The starting design, a 122-residue nanobody, was modelled against a glycosyl hydrolase from the PVC group, lying across a helix and a neighbouring strand. All structures and binding effects described here were calculated, not measured.

Target: MSFDVAAYIWPSYHYEPRTEHFWPEGDGEWYTVRRAKPRFAGHDMPRIPLLGEQDEANPAVMREHVELAMAHGVNVFIVDWYWYENAPCFERQLNEGLIPALAGTGCEFYLMWADKAIKSWERHEELFGTYYPQVSVGWDNTHRNPSAGVEQVVQNATPDAFEACLWRARRWLEARPQQRPLVTINSWNEWTEGSYLLPDMRWGYGYLQAVRNVFGK

Starting nanobody: QVQLVESGGGLVQAGGSLRLSCAASGSSFIVFSMGWYRQAPGKQRELVAVIDMFGRTTYADSVEGRSTISSDNAKNTVYLQLSSLKPEDTAVYYCNAIVLIPGIRFRVEDYWGQGTQVTVSS

The two are predicted to dock like this:
């Protein structure tokens, strides 16, 4: 059985003039990531990307990401992209980075309108059918909620736990051969929620290796 | 399928100018960017200039200041104006396009023209 493995990709890890008032240091949401501090004993903060705080509007960076994704079995990106007043918003990652990086690779993408999040997943279901497994890497709300403590963090978010969830999703699909063989992953690069496949200093390539172990060719 | 047709090459004297054209044709595609690359005998292909659908341009250092890339988006056509030509500009010039193939999921493809010879004589 051949699987499609689609990862959500968030458009905020580059300089964007429209968001400078949120992220003033010229590299977008990396501003928030590097300012994270531990809120309790053993809290793994800040999350440190192994490959650095890469500029995702740079096509060479995104080519490395596409190659890394494809090497580990991720073959689709789900791009969270806003359309407002006949123009894209948060467009630079997609237009300057990802589209040039995808050319000729066989990796595909689709757009998700995020101006109304509820509408986004309803349209997502239309595009992919009535049901498909979604697997999350982790979740950490402390970047967005200053009162958040240990109760706002998934404590067992490890590559081994993630791999077990991926195997459960795969077995669910194998039992239902009439369904599209699709898994979605939240996410490629959502560092501010602790939900990323990209390598970090704690686990190295552990999350990507988990995808490769389950869905790799 | 998308096809690229180049024109405007030929023999030009050093110090002269030329204008290359490239038109993309086919069905069910959106041109994301178009540009020009060149390859001299025994050398690797190198970028000359690219323009994207938003009008943003990139030029190689070797032609900056003496080249202009422009587009006619209604015709899916790109133009390269080169001036102050030098013998080292002698090469086969290739048109390249990055296109989006629409559908439920977008495919991104690149296409190449057959090339047009430019020869600069002293």
């Amino acid at each position: 059985m051949s699987f499609d493995v689609a990862a959500y990709i968030w458009p905020s890890y580059h300089y964007e003039p429209r968001t400078e008032h949120f992220w003033p240091e010229g590299d977008g949401e990396w501003y928030t990531v590097r300012r994270a501090k531990p809120r309790f004993a053993g809290h793994d903060m800040p999350r440190i990307p192994l490959l650095g705080e890469q500029d995702e509007a740079n096509p060479a960076v995104m080519r490395e990401h596409v190659e890394l994704a494809m090497a580990h079995g991720v073959n689709v990106f789900i791009v969270d992209w806003y359309w407002y007043e006949n123009a894209p918003c948060f467009e630079r990652q997609l237009n300057e980075g990802l589209i040039p990086a995808l050319a000729g690779t066989g990796c595909e993408f689709y757009l998700m309108w995020a101006d109304k999040a509820i509408k986004s997943w309803e349209r997502h279901e239309e595009l992919f059918g009535t049901y498909y497994p979604q697997v999350s890497v982790g979740w950490d709300n402390t970047h967005r909620n200053p009162s958040a403590g240990v109760e706002q963090v998934v404590q067992n978010a490890t590559p081994d736990a993630f791999e077990a969830c991926l195997w459960r999703a795969r077995r669910w699909l194998e039992a239902r051969p009439q369904q599209r063989p699709l898994v979605t992953i939240n996410s490629w690069n959502e560092w501010t929620e602790g939900s990323y496949l990209l390598p970090d200093m704690r686990w190295g390539y552990g999350y990507l290796q988990a995808v490769r172990n389950v869905f790799g060719k | 399928q998308v096809q690229l047709v180049e024109s405007g090459g030929g023999l030009v004297q050093a110090g002269g100018s030329l204008r290359l054209s490239c038109a993309a044709s086919g069905s069910s595609f959106i041109v994301f960017s178009m540009g020009w690359y060149r390859q001299a005998p025994g050398k690797q292909r190198e970028l000359v200039a690219v323009i994207d659908m938003f009008g943003r341009t990139t030029y190689a250092d070797s032609v900056e200041g003496r080249s202009t890339i422009s587009s006619d988006n209604a015709k899916n056509t790109v133009y390269l104006q080169l001036s102050s030509l030098k013998p080292e500009d002698t090469a086969v010039y290739y048109c390249n396009a990055i296109v989006l193939i629409p559908g439920i999921r977008f495919r991104v493809e690149d296409y190449w023209g057959q090339g047009t010879q430019v020869t600069v004589s002293s």

Numbering is sequential along each chain, rather than by an antibody scheme. The binder's CDR1 and CDR2 met the target around Asn95, while CDR3 covered helix residue Ile99 and hydrogen-bonded to the backbone of target Gly104 and Phe109. Every substitution below was in the binder.

Trial 1 changed phenylalanine 32 to leucine, at a CDR1 position resting on target Asn95, Ile99 and Pro100. Predicted affinity was far lower. No reliable pose emerged, suggesting that a branched aliphatic group could not replace the flat ring against this helix.

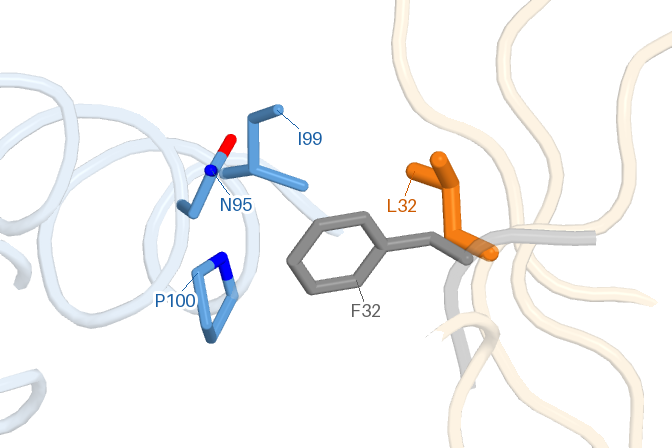
Phenylalanine 32 to leucine near target Asn95, Ile99 and Pro100, with the old side chain gray, the new one orange and target residues blue. Each close-up shows one of several predicted models, with close polar atoms joined by dashes; the text follows the consensus of the predictions, so the two can differ.

Trial 2 combined phenylalanine 32 to leucine with phenylalanine 106 to asparagine. Binder Phe106 had packed against target Phe109 and Leu111. The calculation strongly disfavored the pair and left its placement uncertain. Since Leu32 alone had done likewise, the effect of Asn106 was unresolved.

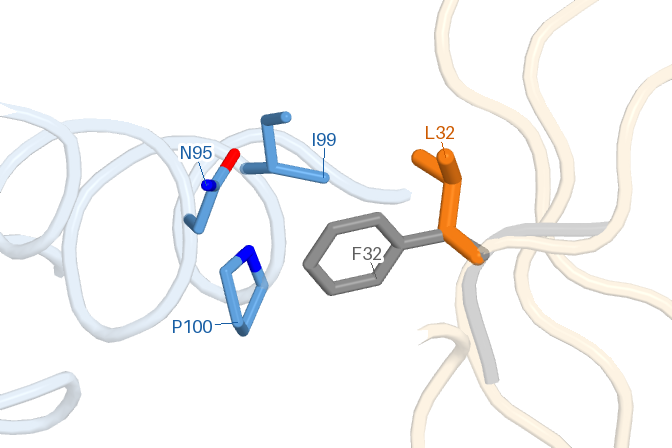
Phenylalanine 32 to leucine, overlaid on the earlier pose, near target Asn95, Ile99 and Pro100.

Trial 3 changed phenylalanine 32 to histidine and arginine 56 to serine, the latter replacing a CDR2 salt bridge partner of target Glu96. The modelled interface improved, and this became the working design. His32 kept the ring's helix contacts and added hydrogen bonds to target Asn95, including its backbone, while Ser56 made no persistent contact. Binder Asp52 also bonded to Asn95, and binder Ile98 reached target Pro100. A polar ring plausibly suited this partly polar site, although neither substitution was tested alone.

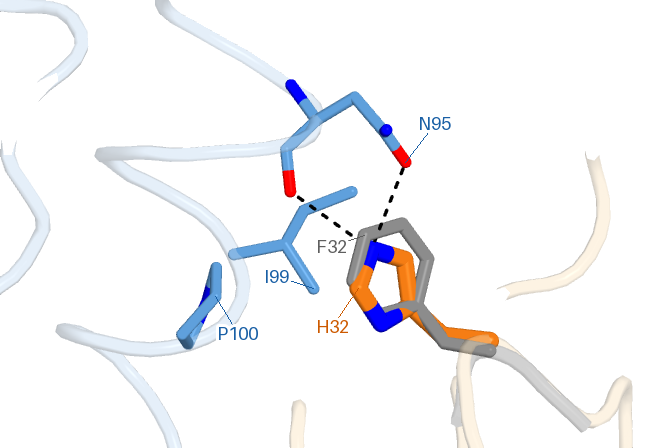
Phenylalanine 32 to histidine beside target Asn95, Ile99 and Pro100.

Trial 4 changed isoleucine 98 to valine and valine 108 to methionine. Ile98 had touched target Pro100, and Val108 had nestled among target Ile99, Leu102, Ala103 and Phe109. The pair was predicted to impair binding severely. No dependable pose was found; methionine may have crowded the hydrophobic site, or the shorter valine may have fallen short of the proline.

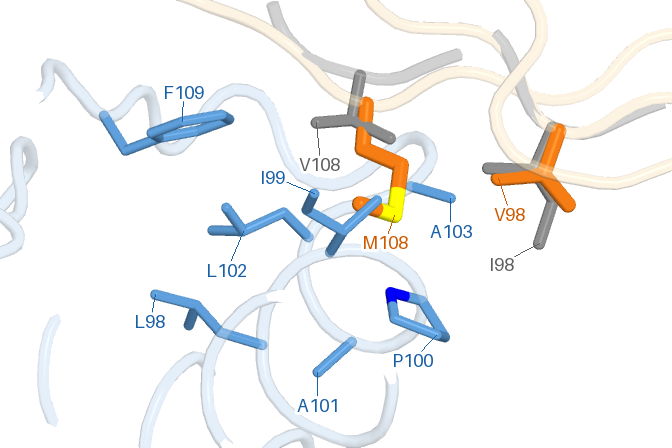
Valine 108 to methionine and isoleucine 98 to valine, overlaid on the earlier pose, near target Ile99, Pro100, Leu102 and Phe109.

Trial 5 changed only valine 108 to phenylalanine, within that same hydrophobic cluster. Predicted affinity fell sharply. The binder could not be placed with confidence, probably because the ring exceeded the space available.

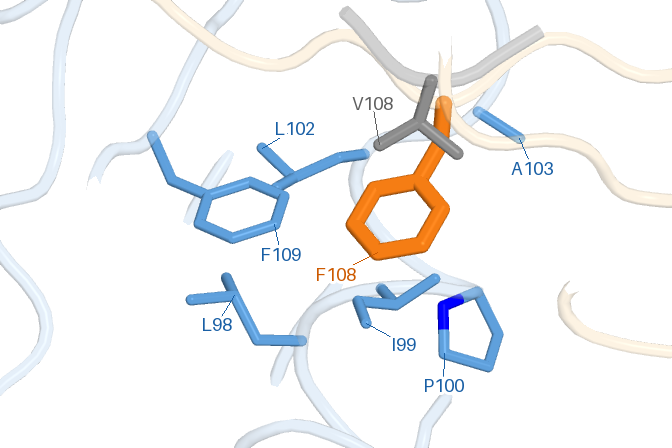
Valine 108 to phenylalanine, overlaid on the earlier pose, near target Ile99, Leu102, Ala103 and Phe109.

Trial 6 changed leucine 100 to isoleucine and arginine 105 to asparagine. Leu100 had contacted target Ile99 and Phe109; Arg105 had formed salt bridges with target Asp4 and Glu108 and lain against Val76 and Tyr110. Predicted affinity was essentially unchanged, and the pair was not retained. Ile100 preserved leucine's contacts, Asn105 hydrogen-bonded to target Glu108, and binder Phe106 picked up target Leu111. The salt bridges therefore appeared dispensable.

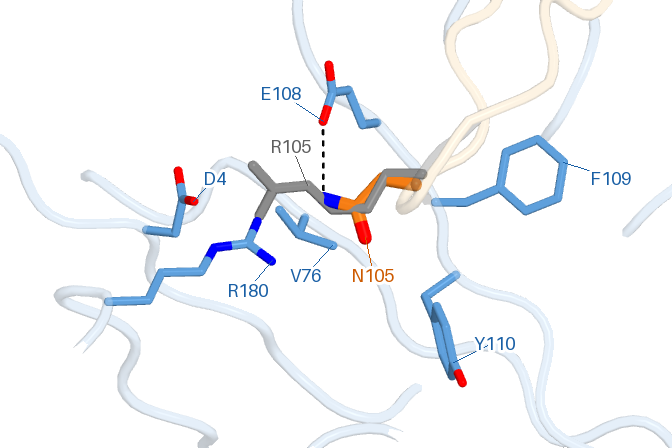
Arginine 105 to asparagine near target Asp4, Val76, Glu108 and Tyr110.

Trial 7 changed valine 108 to isoleucine, in the hydrophobic cluster, and glutamate 109 to glutamine, where the binder grazed target Ala103 and Gly104. The modelled interface deteriorated greatly. Ile108 kept all of valine's contacts, and Gln109 still brushed Gly104, so the contacts did not explain the loss.

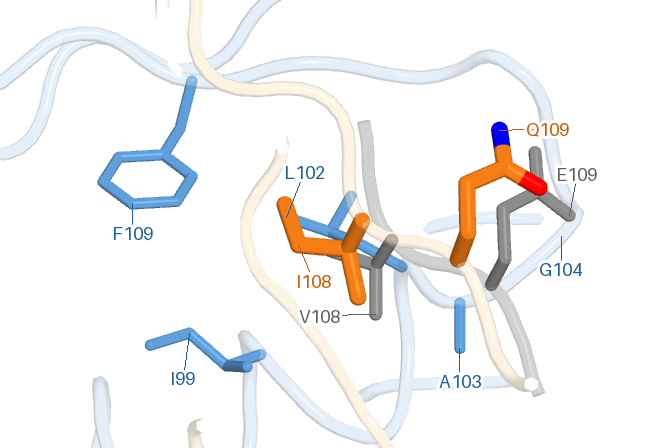
Valine 108 to isoleucine and glutamate 109 to glutamine near target Ile99, Leu102, Ala103 and Gly104.

Trial 8 changed serine 56 to arginine and phenylalanine 106 to leucine. The serine had no lasting partner, whereas the phenylalanine packed against target Phe109 and bonded to its backbone. The calculation disfavored this variant. Arg56 formed salt bridges with target Glu91 and Glu96, and Leu106 kept both interactions with Phe109, but binder His32 lost target Pro100. The added charge pairs perhaps failed to offset a poorer helix fit or the missing ring.

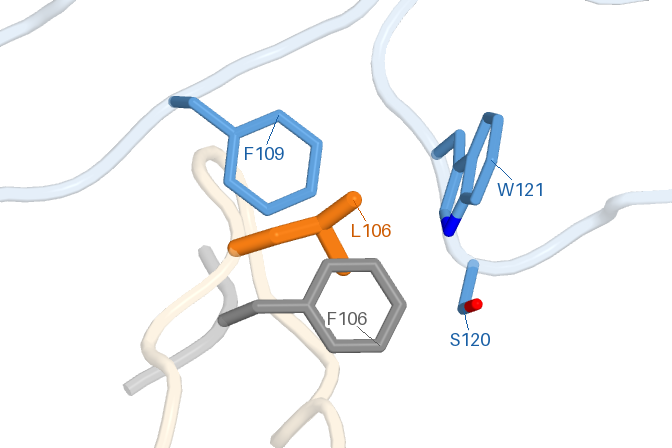
Phenylalanine 106 to leucine beside target Phe109.

Trial 9 changed leucine 100 to serine and aspartate 110 to serine, replacing side chains that lay against target Ile99 and Phe109, and against Ala103, respectively. Together they were predicted to destabilize the complex substantially. No credible pose remained. Losing leucine's hydrophobic cover was a plausible cause, though Ser110 may have contributed.

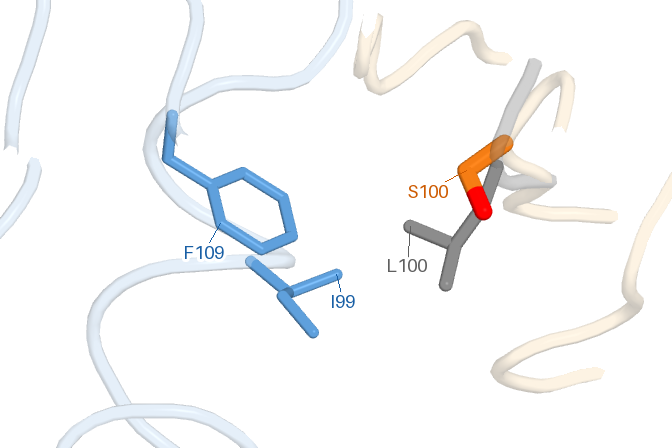
Leucine 100 to serine, overlaid on the earlier pose, near target Ile99 and Phe109.

Trial 10 changed histidine 32 to valine and aspartate 52 to leucine; both original residues had hydrogen-bonded to target Asn95. Predicted affinity was much lower, and the pose was unreliable. Neither new side chain could hydrogen-bond, and valine, like leucine earlier, lacked the ring that position 32 seemed to need.

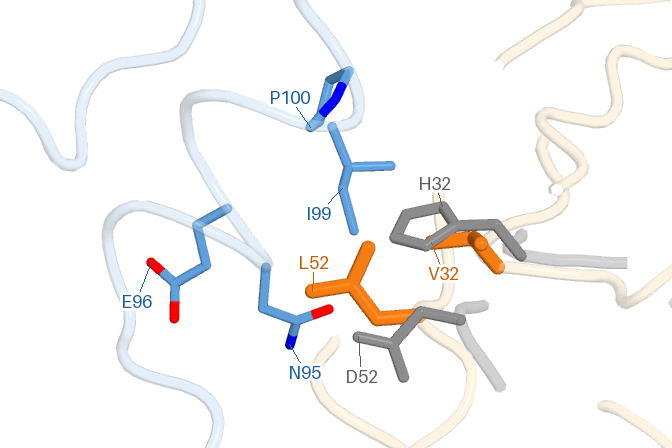
Histidine 32 to valine and aspartate 52 to leucine near target Asn95, Glu96, Ile99 and Pro100.

Trial 11 changed glutamate 109 to arginine and aspartate 110 to valine, where the binder skirted target Ala103 and Gly104. These substitutions were predicted to impair binding greatly. No trustworthy pose was obtained. The sparse original contacts offered little explanation, although replacing both acidic residues might have altered the shape of CDR3.

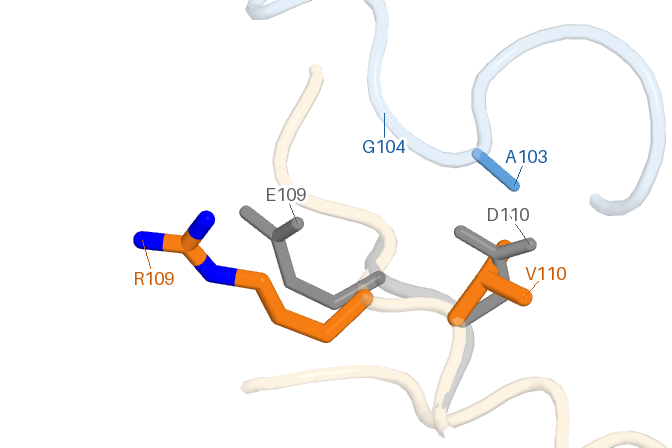
Aspartate 110 to valine and glutamate 109 to arginine, overlaid on the earlier pose, near target Ala103 and Gly104.

Trial 12 changed arginine 105 to phenylalanine, at the position salt-bridged to target Asp4 and Glu108. Predicted affinity was higher, and the working design acquired Phe105. The ring packed against target Asp4, Val76, Glu108 and Tyr110, while binder His32 and Asp52 lost their hydrogen bonds to the Asn95 side chain. Despite its acidic residues, this strand surface apparently rewarded broad packing more than charge pairing.

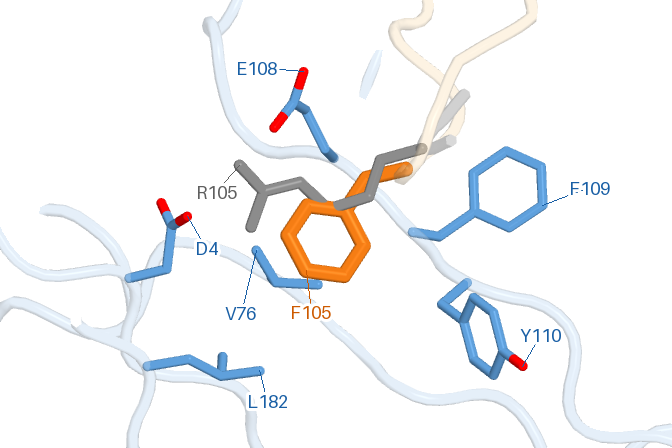
Arginine 105 to phenylalanine near target Asp4, Val76, Glu108 and Tyr110.

Trial 13 changed leucine 100 to tryptophan, over target Ile99 and Phe109, and phenylalanine 105 to valine, on the strand surface. The calculation disfavored the combination by a wide margin. Trp100 additionally reached target Leu111, and binder His32 gained packing against Asn95, but Val105 touched only target Glu108 and Leu127. Lost strand coverage or tryptophan's bulk could have been responsible.

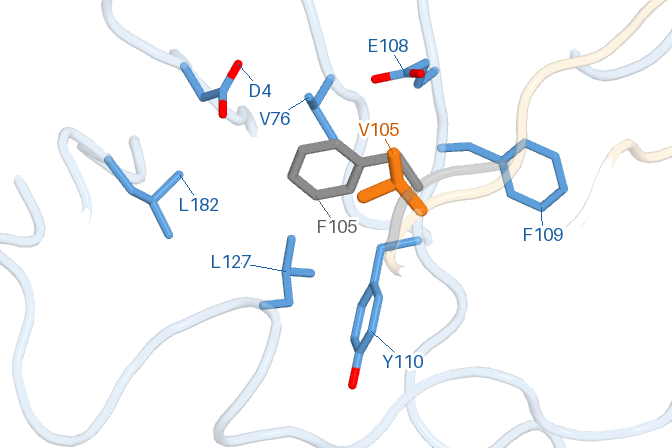
Phenylalanine 105 to valine near target Asp4, Val76, Glu108, Tyr110 and Leu127.

Trial 14 changed phenylalanine 54 to threonine, at a CDR2 position touching target Asn95. The modelled interface was neither better nor worse, so the working design kept Phe54. Thr54 had no consistent contact, implying that the ring contributed little.

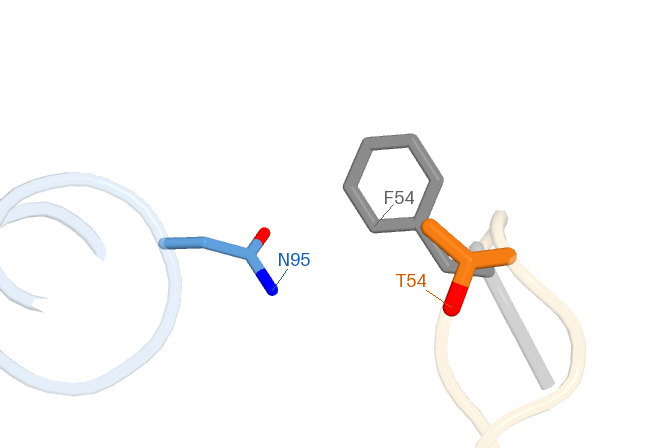
Phenylalanine 54 to threonine near target Asn95.

Trial 15 changed isoleucine 104 to phenylalanine and phenylalanine 106 to tyrosine, whose original side chains touched target Leu127 and Phe109, respectively. The pair was predicted to stabilize the complex and was carried forward. Phe104 packed against target Tyr132, Arg180 and Leu182, Tyr106 preserved the packing and backbone bond with Phe109, and binder Phe105 also reached Leu182. The broader aromatic coverage probably helped, but the substitutions were not separated.

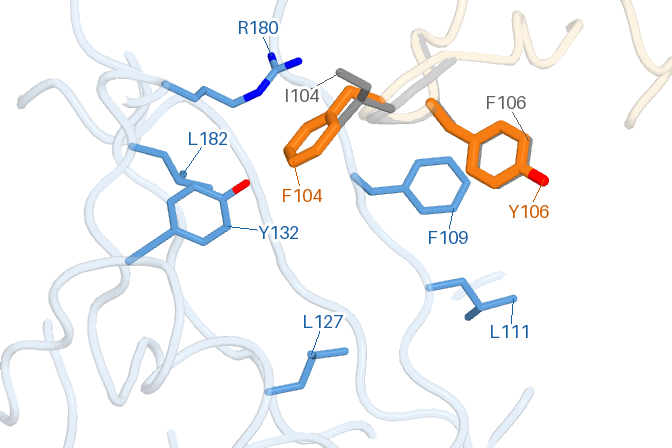
Phenylalanine 106 to tyrosine and isoleucine 104 to phenylalanine near target Phe109, Leu127, Tyr132, Arg180 and Leu182.

This variant, carrying His32, Ser56, Phe104, Phe105 and Tyr106, was the best overall, with a confidently modelled interface and far higher predicted affinity than the start.

Final nanobody: QVQLVESGGGLVQAGGSLRLSCAASGSSFIVHSMGWYRQAPGKQRELVAVIDMFGSTTYADSVEGRSTISSDNAKNTVYLQLSSLKPEDTAVYYCNAIVLIPGFFYRVEDYWGQGTQVTVSS

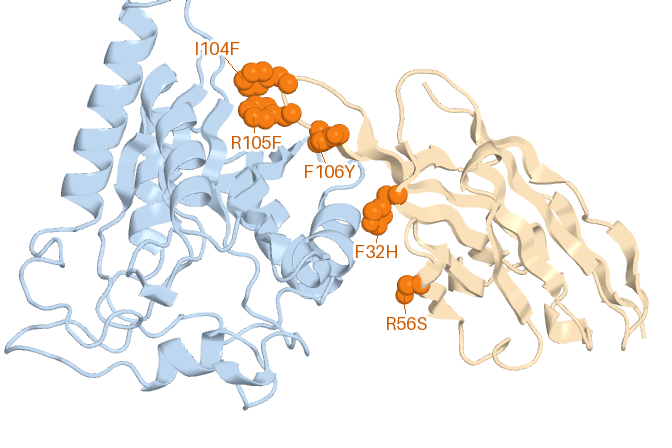
The final complex, with the target pale blue, the binder pale orange and side chains differing from the start as orange spheres.

Overall, the predictions favored a CDR3 that held the target backbone at Gly104 and Phe109 and covered the surrounding surface with hydrophobic side chains. They favored a compact valine at binder position 108 and leucine or isoleucine at 100, both against target Ile99 and Phe109. Aromatic residues at binder positions 104 to 106 suited the strands and adjoining loops, with the clearest evidence for Phe105. Position 32 called for a ring against the helix, with histidine also bonding to the backbone of target Asn95.

The calculations argued against aliphatic residues at binder position 32 and anything larger than valine at 108. Variants that replaced binder Glu109 or Asp110, or put serine or tryptophan at 100, were also disfavored, though always with a second substitution. Salt bridges from binder positions 56 and 105 appeared unnecessary, and close packing mattered more to predicted binding.